The nanobody (VHH) studied here covers a largely helical surface of a Vibrio protein annotated as CO weal-nitrogenase, where exposed tyrosines and histidines lie among polar side chains and an adjoining loop. The target sequence may represent a single domain. All structures, and all gains and losses in binding, are computed rather than measured.

Target: MGSVDYRTSSLFEKNEYQDRDKEQNEEMLDRIISHIDKGGANAFWEQFKQKAEQMRANQGHIPDAQYLLHSNVYYIRDFLEAHNDQQGLDLLDKLESDCF

Starting binder: DVQLVESGGGLVQPGGSLRLSCAASGDTSGINHMGWYRQAPGKQRELVATIFDDGGTYYADSVKGRFTISRDNAKNTVYLQMNSLRPEDTAVYYCNAVGFLDPGDQYDYWGQGTLVTVSS

Backbone model:
Amino acid sequence: MGSVDYRTSSLFEKNEYQDRDKEQNEEMLDRIISHIDKGGANAFWEQFKQKAEQMRANQGHIPDAQYLLHSNVYYIRDFLEAHNDQQGLDLLDKLESDCF
Amino acid sequence: DVQLVESGGGLVQPGGSLRLSCAASGDTSGINHMGWYRQAPGKQRELVATIFDDGGTYYADSVKGRFTISRDNAKNTVYLQMNSLRPEDTAVYYCNAVGFLDPGDQYDYWGQGTLVTVSS
Repeated sequence: MGSVDYRTSSLFEKNEYQDRDKEQNEEMLDRIISHIDKGGANAFWEQFKQKAEQMRANQGHIPDAQYLLHSNVYYIRDFLEAHNDQQGLDLLDKLESDCF
Repeated sequence: DVQLVESGGGLVQPGGSLRLSCAASGDTSGINHMGWYRQAPGKQRELVATIFDDGGTYYADSVKGRFTISRDNAKNTVYLQMNSLRPEDTAVYYCNAVGFLDPGDQYDYWGQGTLVTVSS
């Protein structure tokens, strides 16, 4: 098909872009929670997990994963480094570039 | 301690504009981000916009494209430019600042709020 309705095409592209970013932020959040669940949690990470659970239940004031991650990005980087999680660090770099 | 003072609220017609200001004073060196929340009668307080120390911004979907957050570091002041206002934007708008004490302690400061009414 050589021609596409730009109004529909723009809408579809925007939705796919937003869904991909949302999925990647949720993937990072799941990765962090996985580390927390394996042990070594402290008061900060226990509170972080509670905030994530509240956010996913549409409770509290945190609107989505991107906001939660961006608000804590320095702690998250240190946490991933302490766990030697290079794949997590690569994803965080991508999120900082694309979303943050 | 940090003190936050909002200004700029008022009554405006649908489609109009307002600019809110939040001046921060005191020990502002530890602030990670500042932003705006709003609360309409009978509703929960909701995030509107945030500006982070790295210059990044976040907007609620309901205000994207209409509201712009910005910061003047020399004045320790955050602004919310609100354009194309709608009746559903009617709320008390609160300035918020969040800072670090250490990895286990984040703290919030809140202003007293400024009323925005969008009505014919």

Residues are numbered sequentially along each chain, not by an antibody convention. At the start, the binder's framework residue Y37 rests against target H61, and its L47 against target P63 and Y67. CDR2 residues T50, F52, D54 and Y58 cover the target between P63 and S71, while CDR3 residues F100 and P103 meet target Y75. Each design applies substitutions to the incumbent, the best binder so far, and is compared with it.

H33N/D54W is predicted to bind far worse than the starting binder. In the incumbent, H33 of CDR1 grazes target Y67 and S71, and D54 hydrogen-bonds to target H70. The variant cannot be placed reliably on the target. Replacing a small carboxylate with a bulky indole probably forfeits that bond, but the two substitutions are not separated.

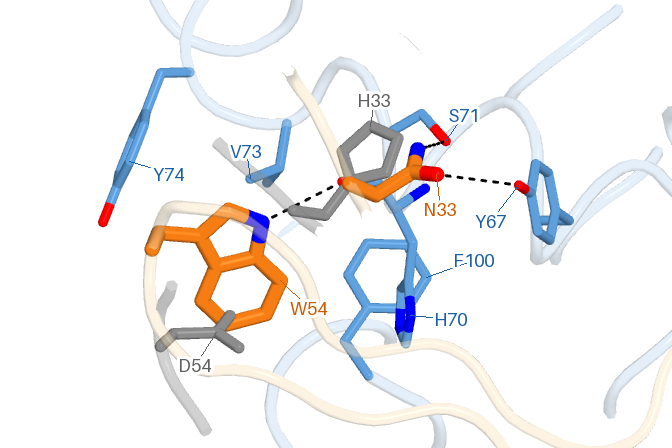
D54W and H33N near target Y67, H70, S71 and Y74, with old side chains in gray, new ones in orange and target residues in blue. Dashes in these pictures mark polar contacts in a single prediction; only those that persist from model to model count as bonds in the text.

N32I/Y58F scores far below the incumbent. Binder N32 lies at the edge of target S71 and Y74, whereas Y58 sits against target P63, D64 and Y67 and hydrogen-bonds to D64. Both substitutions remove polar groups, including the tyrosine hydroxyl suited to that bond. No dependable binding geometry emerges, and either could be responsible.

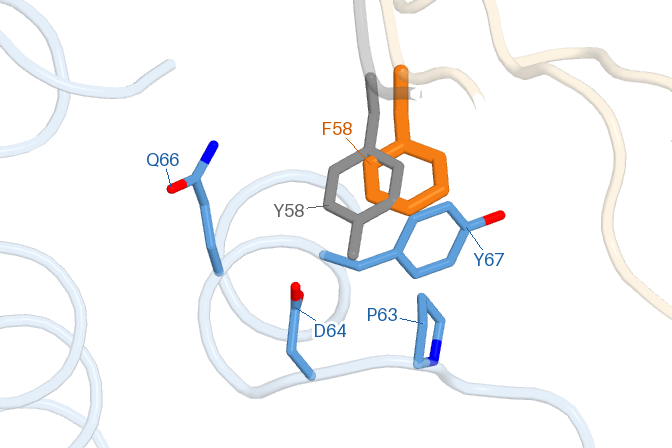
Y58F beside target P63, D64, Q66 and Y67.

P103S is predicted to strengthen binding. The CDR3 proline leans on target Y75, while the serine makes no persistent contact with the target, so the contacts do not explain the gain. Releasing proline's backbone constraint may let the loop settle more favorably. This design becomes the incumbent.

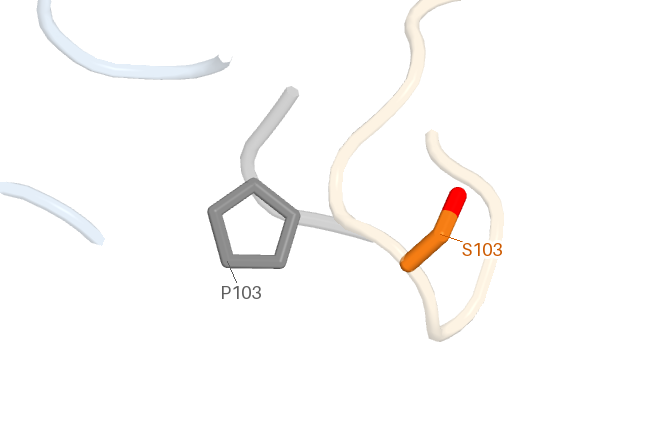
P103S, with the previous binder superimposed on the new pose and no target residue close enough to draw.

F52E is predicted to weaken binding sharply. The binder's phenylalanine lies against target Y67, H70 and S71, and with glutamate the complex has no well-defined arrangement. A charged group, costly to strip of water, is probably a poor replacement for a ring that covers these residues.

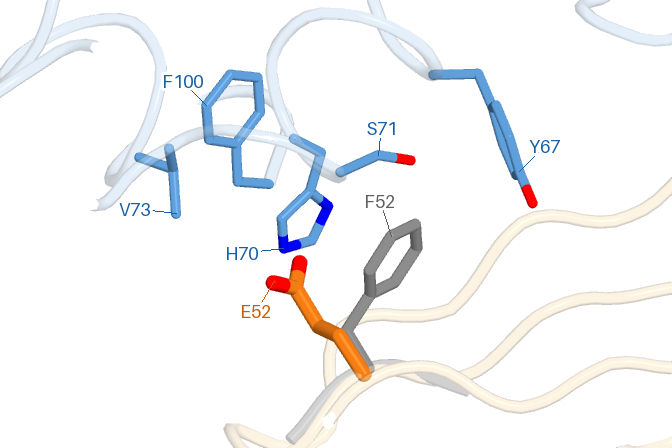
F52E near target Y67, H70 and S71, with the variant superimposed on the earlier design's pose.

With H33T/G104K, the design scores far below the incumbent. Binder H33 now rests on target S71, and G104 in CDR3 only brushes target F44 and Y75. Threonine shortens the first side chain, while lysine adds bulk and charge at a flexible loop position. The variant's placement is too uncertain to show which matters.

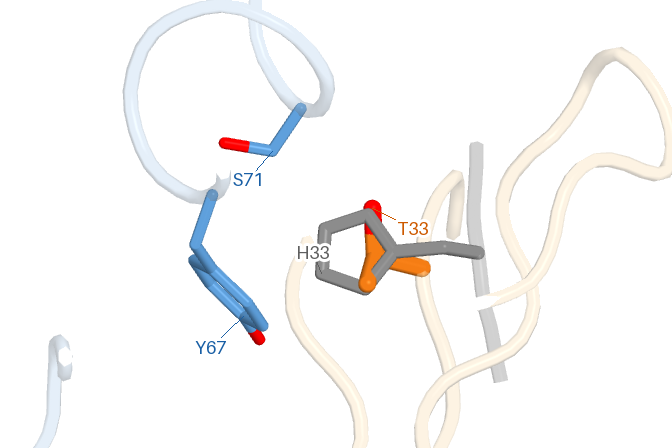
H33T beside target Y67 and S71.

H33L/F52N is predicted to bind much worse. It removes two binder rings, the histidine against target S71 and the phenylalanine against target Y67, H70 and S71, and gives no reliable pose. The result is consistent with a need for a nonpolar ring at 52, although H33L may contribute.

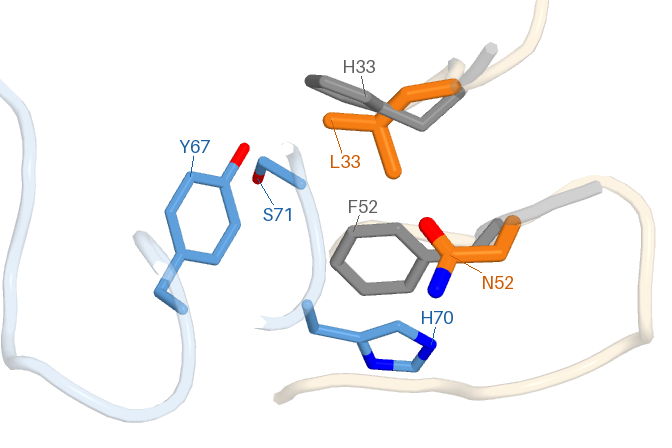
F52N and H33L near target Y67, H70 and S71, with the variant superimposed on the earlier design's pose.

For N32Q/D54S, the prediction is a large weakening of binding. Glutamine lengthens a binder side chain that only skims target S71 and Y74, and serine removes the carboxylate bonded to target H70. The model finds no convincing fit. Serine may be too short to maintain the bond, but its effect is not isolated.

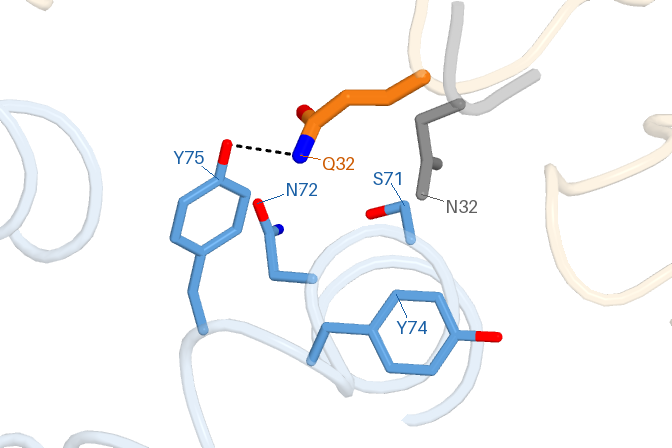
N32Q near target S71, N72, Y74 and Y75.

Y58F/G104R scores far below the incumbent, with no trustworthy pose. The binder loses the hydroxyl that can bond to target D64 and gains a long cation where glycine lightly touched target F44 and Y75. Both designs containing Y58F suggest that the hydroxyl matters, though each carries another substitution.

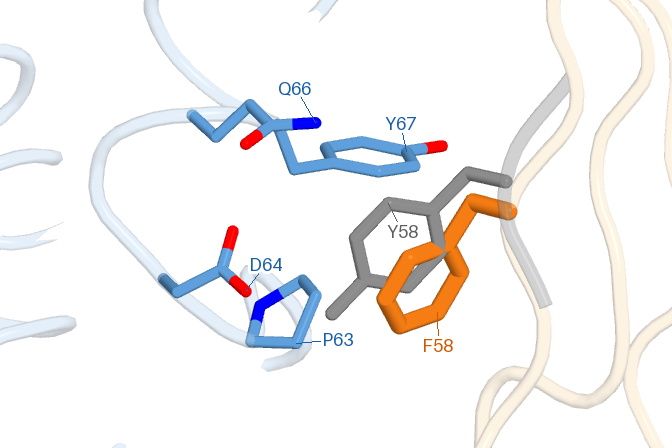
Y58F next to target P63, D64, Q66 and Y67.

N32F alone is predicted to weaken binding greatly. The binder's asparagine makes only marginal contact with target S71 and Y74, yet phenylalanine leaves the binding mode unresolved. A rigid, nonpolar ring may crowd this edge of the interface or disturb CDR1.

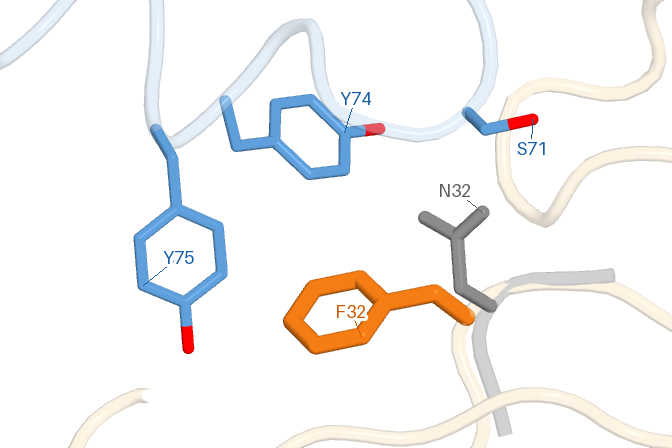
N32F beside target S71, Y74 and Y75.

N32Q/F100M is predicted to bind far better and becomes the incumbent. Where N32 grazed target S71 and Y74, Q32 lies against target Y75 and hydrogen-bonds to it. Binder M100 keeps the phenylalanine's contact with Y75 and also reaches target F44. A longer amide and a flexible nonpolar chain plausibly suit these aromatic residues, although neither substitution can be credited alone.

Elsewhere, binder Y37 gains a hydrogen bond to the backbone of target H61, and binder Q106 meets target F44 and bonds through its backbone to target Q47. Binder D53 loses a bond to target Y74. Since N32Q also appeared with D54S, that earlier loss more likely reflects the serine, or a dependence of Q32 on M100.

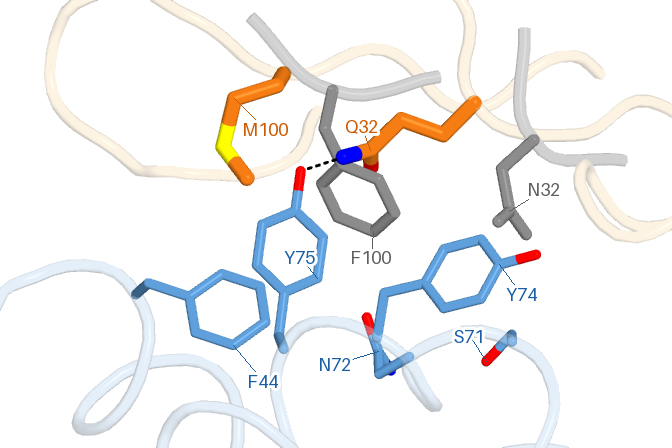
F100M and N32Q near target F44, S71, Y74 and Y75.

V98N scores far below the incumbent. Neither side chain at this CDR3 position has lasting contact with the target. Nevertheless, the bonds from binder Q32 to target Y75 and from binder Y37 to target H61 disappear, as does the contact of M100 with target F44, while binder D53 regains its bond to target Y74. The valine may support the loop shape that positions these residues.

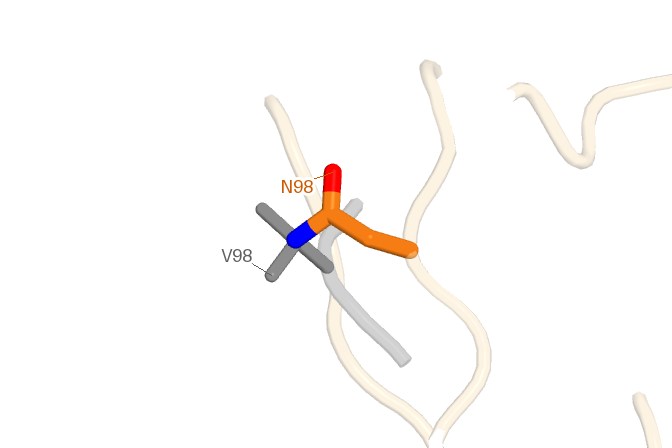
V98N, with no target residue close enough to draw.

Y58L is predicted to bind far worse. Leucine retains contact with target Y67 and reaches Q66, but gives up P63 and D64, including the hydrogen bond. Binder T50 also loses a bond to target Y67. Binder H33 gains a bond to target S71 and binder R45 meets target H61, but these apparently do not compensate for the tyrosine's ring and hydroxyl.

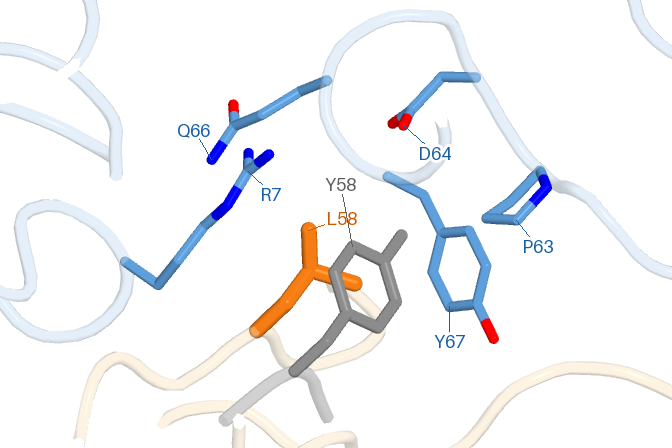
Y58L near target P63, D64, Q66 and Y67.

G104R/D105N is predicted to weaken binding substantially. In the incumbent, binder G104 grazes target F44 and Q47, and D105 grazes target A43 and Q47. R104 forms a backbone-to-backbone hydrogen bond with F44, while N105 keeps only a faint contact with Q47. These contacts do not account for the loss. Reduced loop flexibility or the shift toward positive charge could be involved.

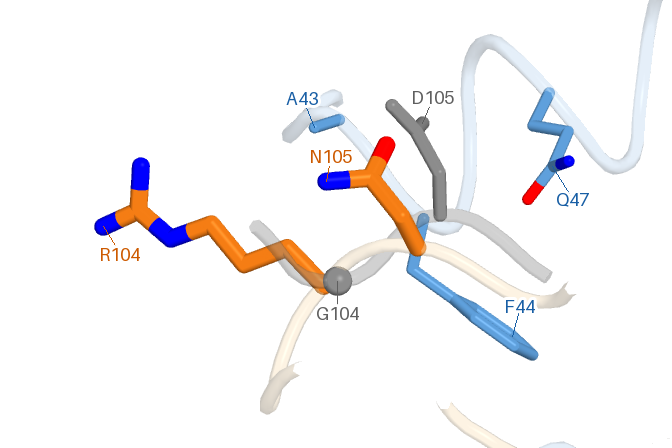
G104R and D105N beside target A43, F44 and Q47.

F52Y/Y58H scores far below the incumbent and cannot be positioned with confidence. Both CDR2 positions remain aromatic. However, tyrosine adds a hydroxyl to the ring covering target Y67, H70 and S71, and histidine has less reach toward target D64. Aromatic character alone appears insufficient at one or both positions.

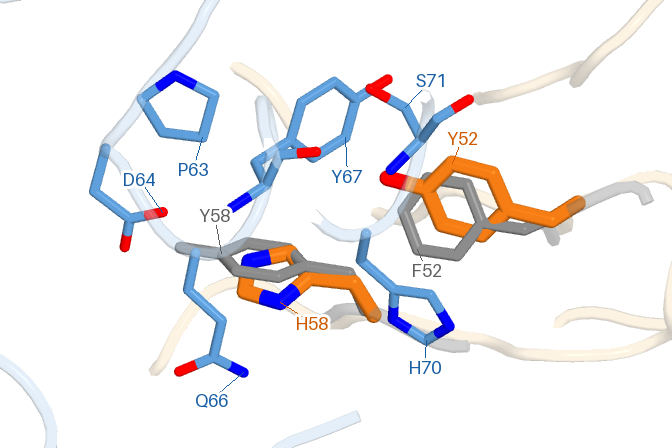
Y58H and F52Y near target P63, D64, Y67, H70 and S71, with the variant superimposed on the earlier design's pose.

D53E/D105E is predicted to bind better and becomes the incumbent. Both substitutions keep the negative charge and add one methylene. Binder E53 rests against target Y74 as the aspartate did, while E105 turns a glancing contact with target A43 and Q47 into close packing. The extra reach at 105 is a plausible explanation, but it is not tested separately.

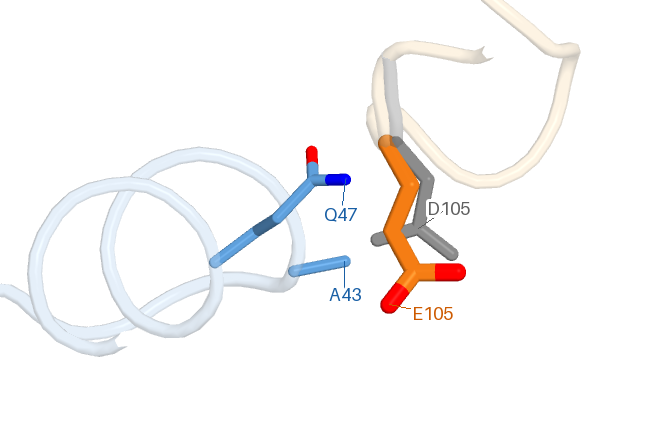
D105E beside target A43 and Q47.

Y58P scores below the incumbent. Proline has no sustained contact with the target, abandoning P63, D64 and Y67. The binder also loses the Y37 bond to target H61, the T50 bond to target Y67 and the E53 contact with target Y74. Instead, its Y37 bonds to Y67 and its D108 lies against H61. The loss again points to the tyrosine's value, though the contacts do not explain why it is smaller than with leucine.

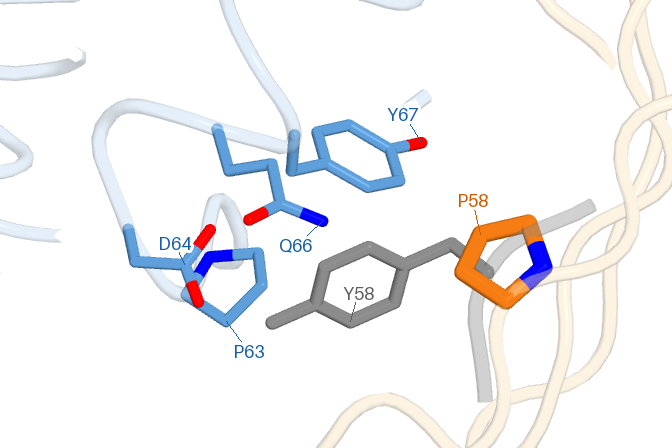
Y58P near target P63, D64, Q66 and Y67.

The best design overall carries N32Q/D53E/F100M/P103S/D105E. It is predicted to bind far better than the starting binder, and its interface is modelled with confidence.

Final binder: DVQLVESGGGLVQPGGSLRLSCAASGDTSGIQHMGWYRQAPGKQRELVATIFEDGGTYYADSVKGRFTISRDNAKNTVYLQMNSLRPEDTAVYYCNAVGMLDSGEQYDYWGQGTLVTVSS

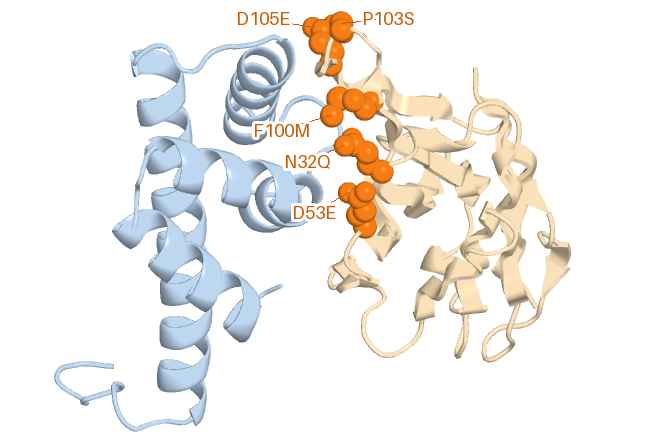
The final complex, with the target in pale blue, the binder in pale orange and side chains that differ from the start as orange spheres.

For this target, the predictions favor a CDR2 with phenylalanine at 52 against target Y67, H70 and S71, tyrosine at 58 spanning target P63, D64 and Y67, and aspartate at 54 bonded to target H70. The support for D54 comes only from paired substitutions. They also favor binder Q32 with M100 around target Y75 and F44, the glutamate pair at 53 and 105 against target Y74, A43 and Q47, and serine over proline at 103.

Several unvaried binder residues complete the modelled interface. Y37, D108 and W110 surround target H61, L47 and T50 meet target Y67, and Q106 engages target F44, Q47, K51 and N72. The predictions argue against a charge at binder position 52, phenylalanine at 32, asparagine at 98 and replacement of Y58. Substituting H33 or placing a cation at 104 also appears unfavorable, although both were tried only alongside other substitutions.